The target was the HPt domain-containing protein from Arthrobacter.

Target sequence: MIAVFDVAVFDRLIDDLDSRVIALNFLRDFTEMLDDRMNAIEQALKAESFDESLRSLHSLRASAAMIGARQLDASTTLALETKHFEATAIGPLVRKLQGQADLFRTASARIATLDDSVEHHANARRRA

Starting minibinder sequence: SKAERVLKIYLSFEGIYPEDSVYEEAMEKFKKMSPEEQNKLIKLIKEQILSGDPSEALEALLA

Structure prediction before any mutation:
Amino acid sequence: MIAVFDVAVFDRLIDDLDSRVIALNFLRDFTEMLDDRMNAIEQALKAESFDESLRSLHSLRASAAMIGARQLDASTTLALETKHFEATAIGPLVRKLQGQADLFRTASARIATLDDSVEHHANARRRA
Amino acid sequence: SKAERVLKIYLSFEGIYPEDSVYEEAMEKFKKMSPEEQNKLIKLIKEQILSGDPSEALEALLA
């Protein structure tokens, strides 16, 4: 089974950035942008804009691969290999990606919760 | 190099993929920069990730 979140990839990101804090901000920004990226994919596919469909799918794949979101990486990779999207296939694809995004948010939140040094913002929000 | 890996991380964060000509242009321009210029760009990239601000580093690199 393809992992939802590949922690080894995230650990490498920390090492490359020399900062767990920077890596966790990158993770947060990735998860906050997921809805907009899904919408861009859906709009491009519904508009039958091949160039925008490729760009939006590639953009999600690139960031997913970098952060360790392996299911999203795999699904966008497969979608990019599909040269022609029938209108009836668009909804199922977007729903699949949205489900994988929800799974990723859950899995990545557990990693952030296990590191109290980065959870300062979450705790402050809860108390404020 | 580690500096190049940081740039690749940044490009991926911006959604710029390896097959995109912008990606190739960014990597080539970065390699032509002096080590000091590279370090300044990497610092800007890390600051942008921390703040969540727009892609000032990409704009500076490609300008």

All structures and outcomes described here were computed, and none was confirmed by experiment.

The E14V variant was predicted to bind better than the starting design. Glu14, in the binder's first helix, had only grazed target Arg37, and the valine made no lasting contact. Elsewhere, the backbone of binder Ile49 and Leu50 gained hydrogen bonds to target Asn25, while binder Phe13 lost contact with target Met33, so the benefit may have come from a small shift in the binder's position. E14V was retained in the reference, the best design so far, on which subsequent variants were built and against which they were compared.

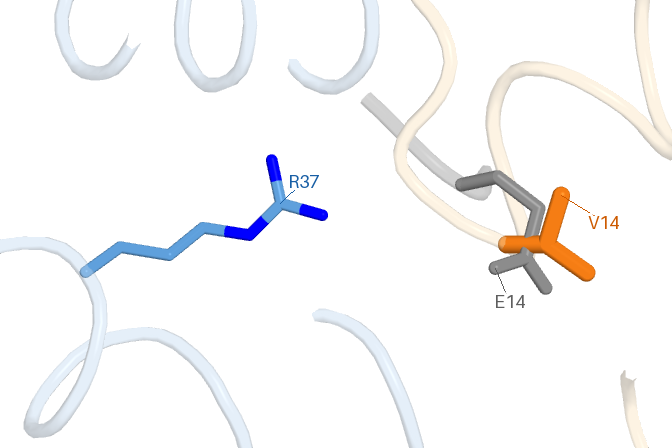
E14V beside target Arg37, with the old side chain in gray, the new one in orange and target residues in blue. Here and below, any dashes link polar atoms that lie close in one sampled model; the text follows the consensus of the predictions, so the two can differ.

Combining K2R/Y17F gave a variant predicted to bind worse. In the reference, binder Lys2 lay against target Asp16, formed a salt bridge with Asp18 and hydrogen-bonded to the backbone of Asp15. Binder Tyr17, in a loop, rested against target Arg55 and His58. Although the substitutions preserved a positive charge and an aromatic ring, the variant could not be placed reliably on the target, and neither could be singled out as the cause.

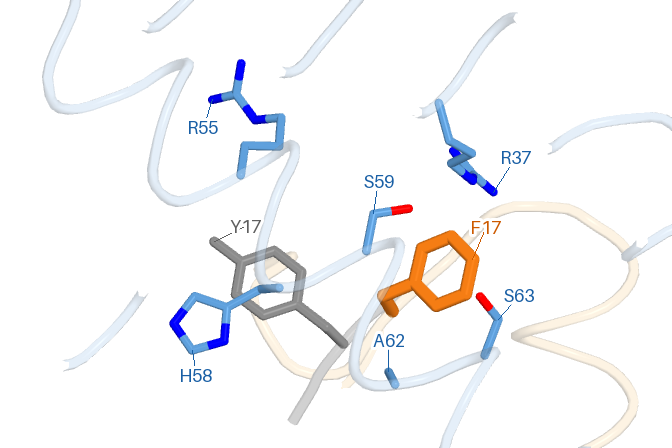
Y17F with target Arg37, Arg55, His58, Ser59, Ala62 and Ser63.

For S12R/F13H, predicted binding was far worse. Ser12, in the binder's first helix, had hydrogen-bonded to target Ser63 and touched Met66, while its neighbor Phe13 lay against target Phe26 and Asp29. The variant had no dependable modelled position. A long, charged arginine may have crowded the serine's site, and histidine offered a smaller, more polar ring to target Phe26, but these effects were not separated.

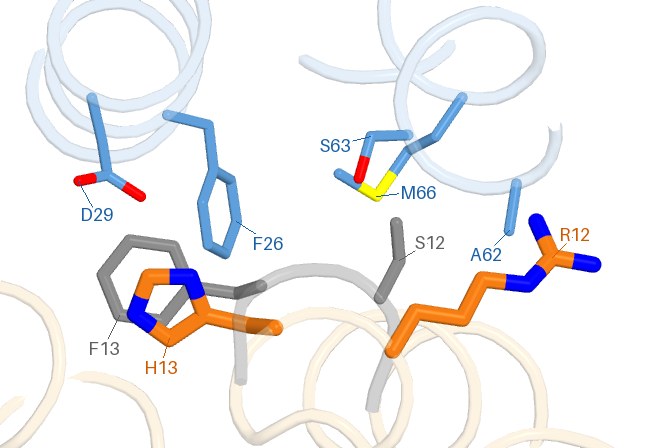
S12R/F13H with target Phe26, Asp29, Ala62, Ser63 and Met66.

The substitution L50N, in the binder's third helix, was predicted to bind worse. Like leucine, the asparagine touched target Ile22 and made a backbone hydrogen bond to Asn25. It added a side-chain hydrogen bond to Asn25, but the backbone bond from binder Ile49 to that residue disappeared. A polar amide was probably a poorer partner than leucine for the hydrophobic Ile22, and the new bond evidently did not compensate.

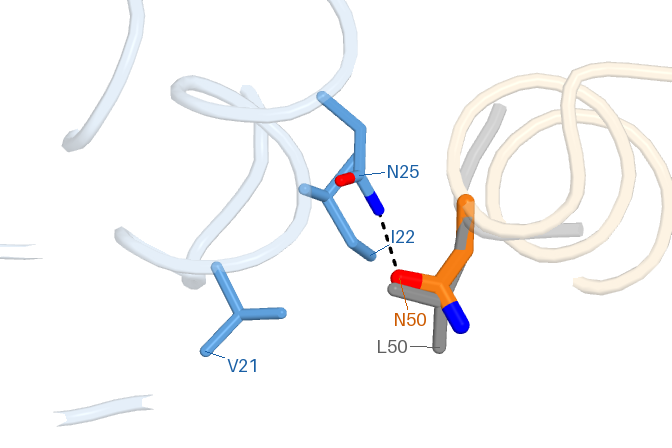
L50N with target Val21, Ile22 and Asn25.

E19Q/L50N was also predicted to bind worse. Binder Glu19, a loop residue, had formed a salt bridge with target Arg61 and both touched and hydrogen-bonded to His58. Neutral glutamine kept only the nonbonded contact with His58. Asn50 repeated its exchange of hydrogen bonds at target Asn25, and binder Val6 settled against target Asp16. Because L50N was unfavorable by itself, the cost of removing the charge at position 19 remained uncertain.

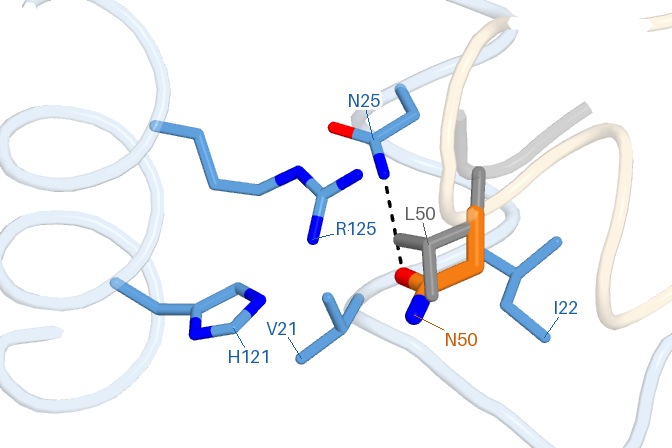
L50N in the E19Q/L50N variant, with target Val21, Ile22, Asn25, His121 and Arg125.

With S12K alone, the binder was predicted to bind far worse. The serine's contacts with target Ser63 and Met66 gave way to a complex that could not be modelled with confidence. Together with the arginine-containing variant, this suggested that a long, positively charged side chain did not fit where the binder's first helix approached these residues.

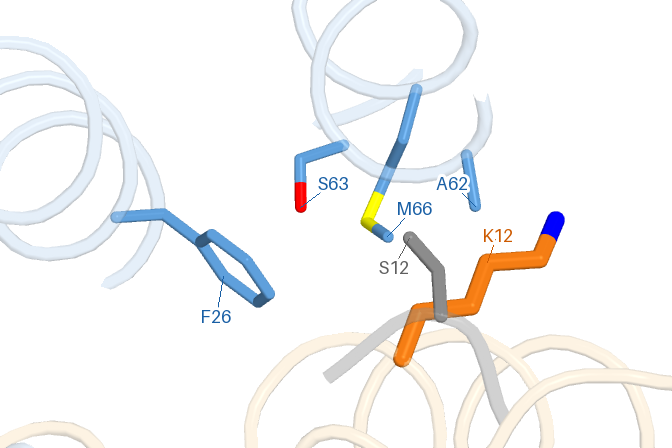
S12K with target Phe26, Ala62, Ser63 and Met66.

The K2R/I9V variant was predicted to bind worse. Binder Ile9, in the first helix, had nestled among target Leu13, Asp16, Leu17, Phe26 and Met66, a largely hydrophobic patch that valine, one carbon shorter, might fill less well. The variant's placement was too uncertain to confirm this. Replacing Lys2 could equally have disturbed the contacts with the target's aspartates, and K2R had already appeared in an unfavorable pair.

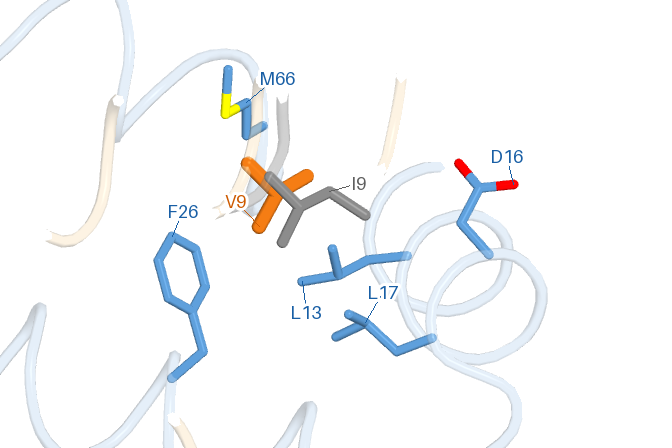
I9V with target Leu13, Asp16, Leu17, Phe26 and Met66.

V6I led to worse predicted binding. Val6, in the binder's first helix, made only marginal contact with target Asp16 and Leu17, yet adding a single carbon left the binder without a well-defined position on the target. Space there may have been limited, although such faint contacts did not explain the result.

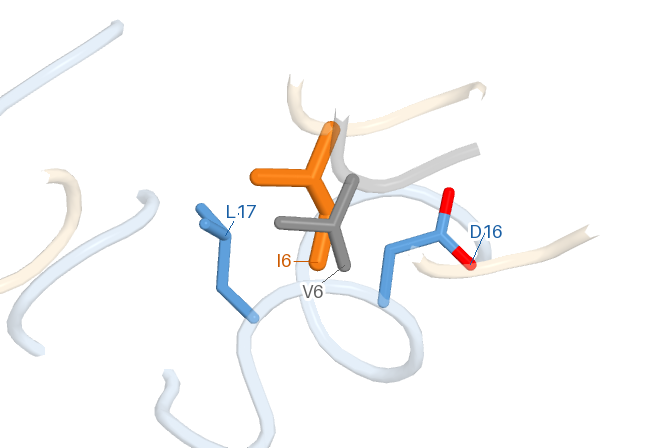
V6I with target Asp16 and Leu17.

The pair K8Y/D20E was predicted to bind worse. In the binder's first helix, Lys8 had only brushed target Met66, whereas tyrosine lay firmly against it. In the loop, Asp20 had no persistent partner, and the longer glutamate just reached target Arg55. Both positions thus made more contact than before, which left the decline unexplained.

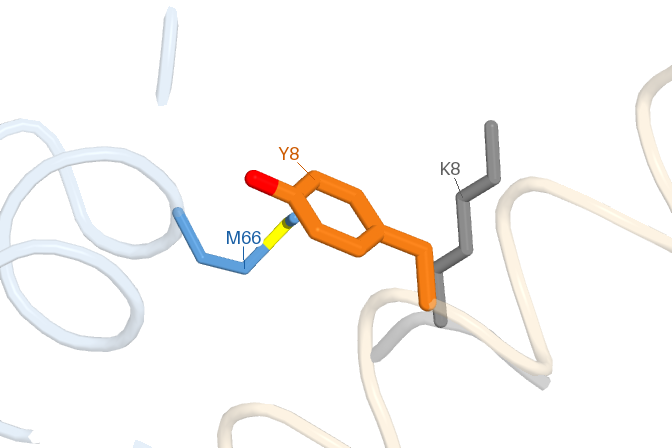
K8Y with target Met66.

When F13W/L50N was introduced, the variant was predicted to bind worse. Tryptophan preserved the binder's contact with target Phe26 and hydrogen-bonded to Asp29, where phenylalanine had simply rested against it. Asn50 still touched target Ile22 and bonded to Asn25 through its side chain, but the backbone bonds from binder positions 49 and 50 were both lost. Binder Val6 gained contact with target Asp16. The presence of L50N obscured the tryptophan's own effect.

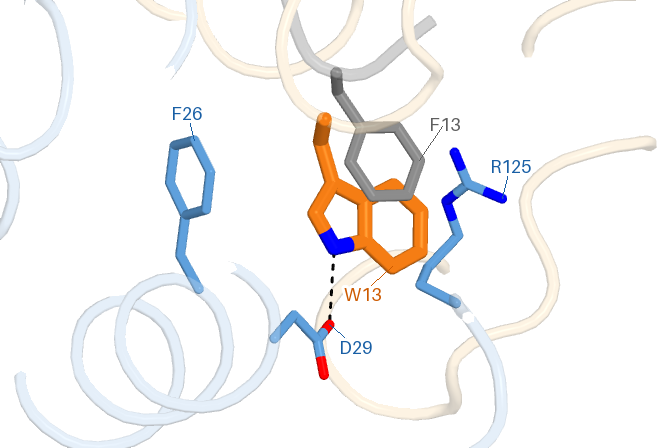
F13W with target Phe26, Asp29 and Arg125.

G15L was predicted to bind about as well as the reference and was not retained. Gly15, in the loop after the binder's first helix, had made faint contact with target Arg37 and Ser59, while leucine reached target Met33. The position appeared to have room for a hydrophobic side chain, but the added contact brought no evident advantage.

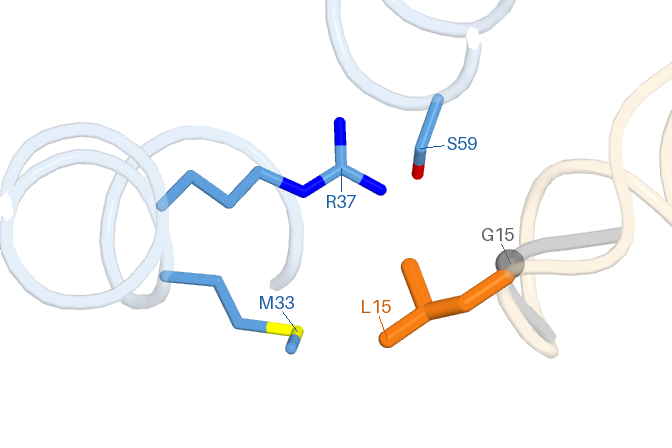
G15L with target Met33, Arg37 and Ser59.

The F13I variant was predicted to bind worse. Isoleucine still met target Phe26 but no longer reached Asp29. Binder Ile9 lost contact with target Asp16 as binder Val6 gained it, and binder Leu50 lost its backbone hydrogen bond to target Asn25. A branched aliphatic side chain presumably could not reproduce the fit of the flat phenyl ring, and the disturbance extended to the binder's third helix.

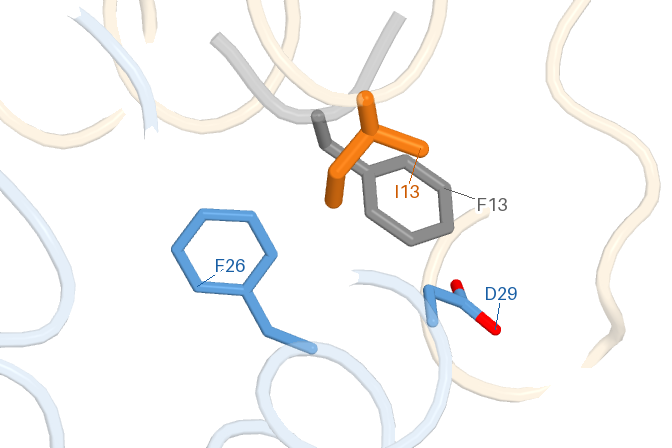
F13I with target Phe26 and Asp29.

Predicted binding was worse for S12N/Y17W. Binder Asn12 kept the serine's interactions with target Ser63 and Met66 and added a hydrogen bond to the backbone of Ala62. Binder Trp17 stayed against target Arg55 but exchanged His58 for Ser59. Meanwhile, binder Phe13 lost contact with target Asp29, and the backbone bonds from binder Ile49 and Leu50 to target Asn25 vanished. One or both larger side chains may have displaced the binder enough to outweigh the local gain.

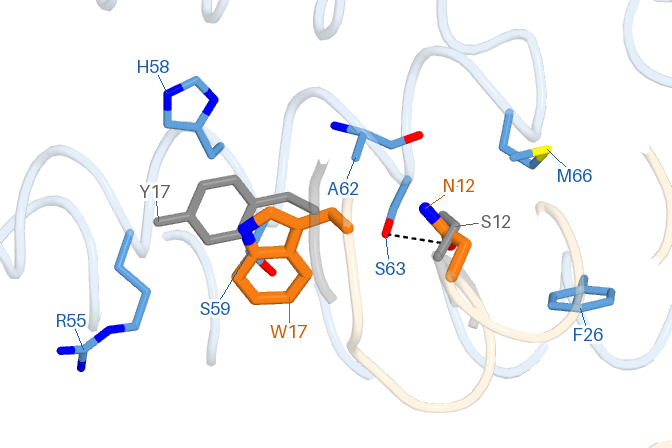
S12N/Y17W with target Phe26, Arg55, His58, Ser59, Ala62, Ser63 and Met66.

V6L/G15H was predicted to bind far worse, and no reliable arrangement of the complex emerged. Both original binder residues had been in light contact only, Val6 with target Asp16 and Leu17, and Gly15 with target Arg37 and Ser59. The earlier variants made position 6 a plausible culprit, since isoleucine there had been unfavorable whereas position 15 had accepted leucine. Histidine differs chemically from leucine, however, and could also have contributed.

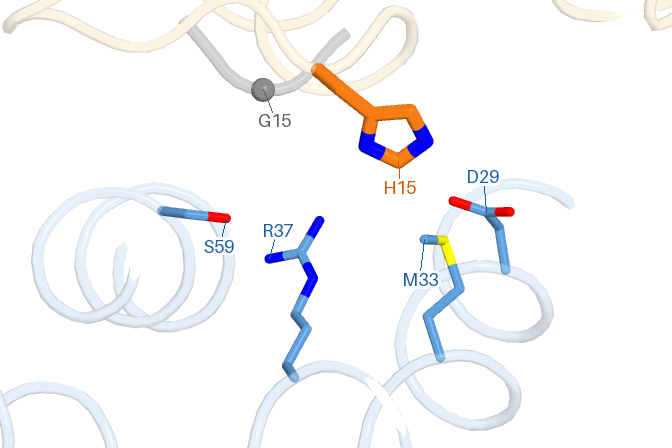
G15H with target Asp29, Met33, Arg37 and Ser59.

The S51T/D53N variant was predicted to bind far better. Position 51 lay in the binder's third helix and position 53 in the following loop, and neither held a stable contact with the target before or after substitution. The contacts therefore did not account for the gain. Removing a negative charge or altering the local conformation might have helped indirectly, though the two substitutions were not examined separately. Both joined E14V in the reference.

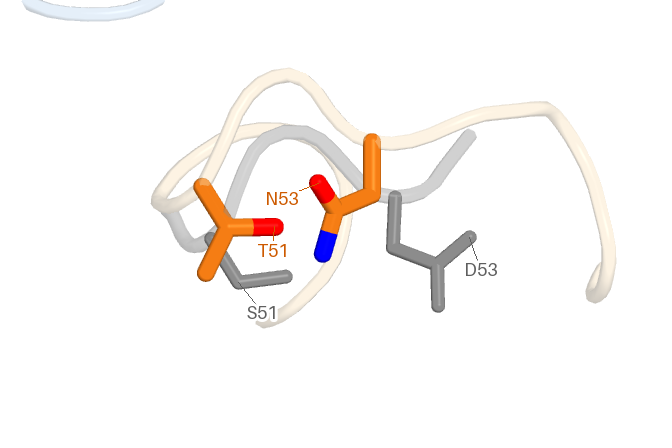
S51T/D53N, with no target residue close enough to be drawn.

E19S was predicted to bind far worse than this updated reference. Binder Glu19 had again engaged target His58 and formed a salt bridge with Arg61, whereas the serine variant could not be positioned with any certainty. Serine lacks both the reach and the charge of glutamate. Since glutamine had at least preserved contact with His58 in an earlier variant, length may have mattered alongside charge.

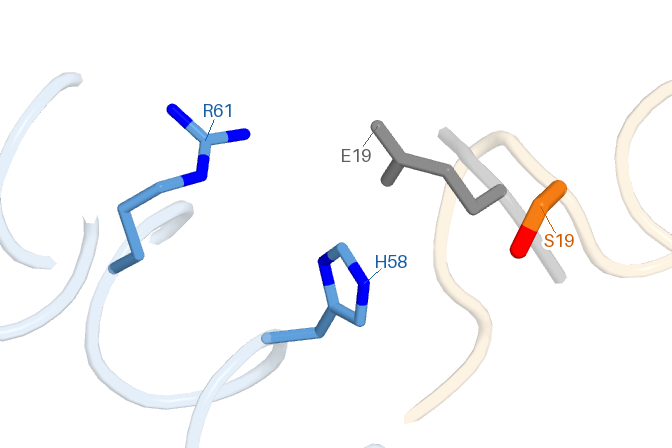
E19S with target His58 and Arg61.

Introduced alone, F13W was predicted to bind far worse. The tryptophan again touched target Phe26 and hydrogen-bonded to Asp29. However, binder Gly15 lost its backbone hydrogen bond to target Ser59, and binder Lys46 lost its bond to the backbone of target Leu17. The larger ring probably disturbed the seating of the binder. With isoleucine also unfavorable, the site appeared to suit the particular size and shape of phenylalanine.

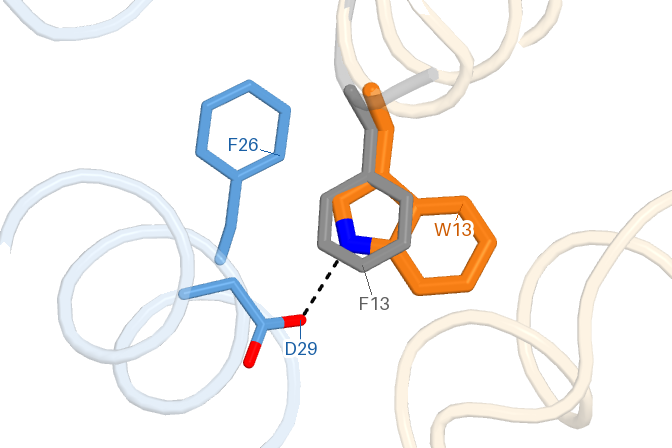
F13W as a single substitution, with target Phe26 and Asp29.

The combination I16L/P54G was predicted to bind better. Neither of the original binder loop residues had a consistent partner on the target. Leu16 made glancing contact with target Ala62, Gly54 made no lasting contact, and binder Tyr17 now reached target Ser59 as well. Different branching at position 16 or greater backbone freedom at position 54 may have allowed a closer fit, but the credit could not be divided. Both substitutions were carried into the reference.

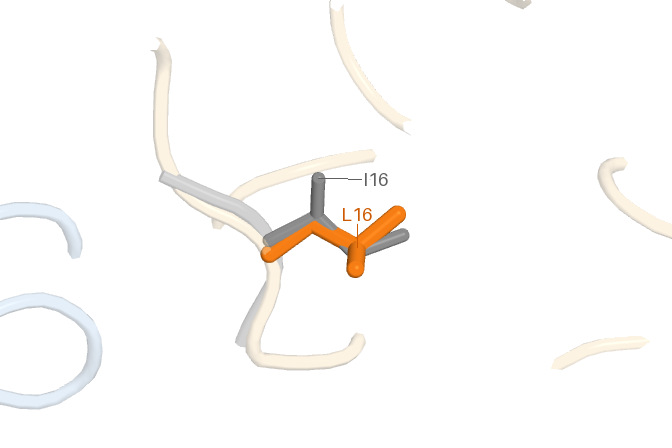
I16L, with no target residue near enough to be shown.

S12A/S21E left predicted binding essentially unchanged and was not adopted. Binder Ala12 kept the serine's contact with target Ala62 and its backbone hydrogen bond to Ser63, but lost Met66. Position 21, in the binder's second helix, remained without a steady partner. Binder Ile9, Glu19 and Leu50 lost contact with target Met66, His58 and Val21, respectively. The tolerance of alanine suggested that small size mattered more at position 12 than the hydroxyl group.

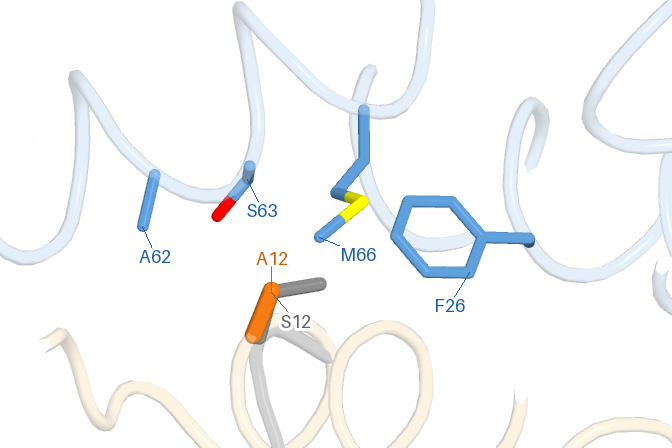
S12A with target Phe26, Ala62, Ser63 and Met66.

The best design overall carried E14V/I16L/S51T/D53N/P54G. It had a confidently modelled interface and was predicted to bind far better than the starting design.

Final minibinder sequence: SKAERVLKIYLSFVGLYPEDSVYEEAMEKFKKMSPEEQNKLIKLIKEQILTGNGSEALEALLA

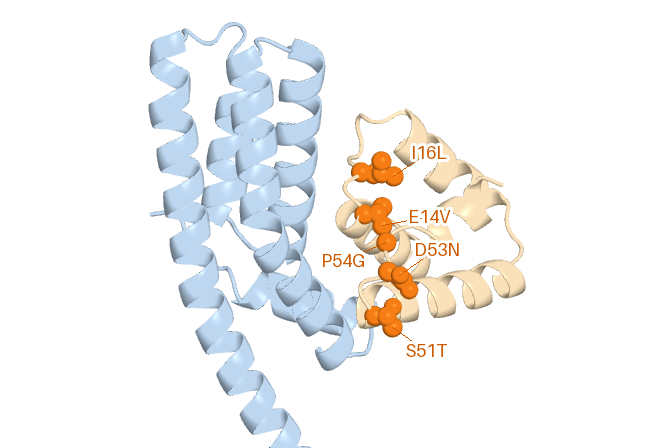
The final complex, with the target in pale blue, the binder in pale orange and side chains differing from the start as orange spheres.

Taken together, the predictions favored a closely fitted hydrophobic center, with binder Ile9 among target Leu13, Leu17, Phe26 and Met66, and binder Phe13 against target Phe26 and Asp29. Binder Ile49 and Leu50 extended this surface over target Ile22 and Val21 while their backbone bonded to Asn25. At one edge, binder Lys2, Arg5 and Lys46 supplied positive charge to target Asp16 and Asp18. At the other, binder Tyr17 lay against target Arg55, His58 and Ser59, and glutamate was preferred at binder position 19 beside target His58, although its salt bridge to Arg61 was absent from the final model.

The predictions also favored a small residue at binder position 12 and valine at position 6. They disfavored long cationic side chains at 12, tryptophan or isoleucine at 13, serine at 19 and asparagine at 50, and an added hydrogen bond was no guarantee of improvement. The predicted gains came from keeping the principal contact residues intact and changing positions that had little or no contact with the target.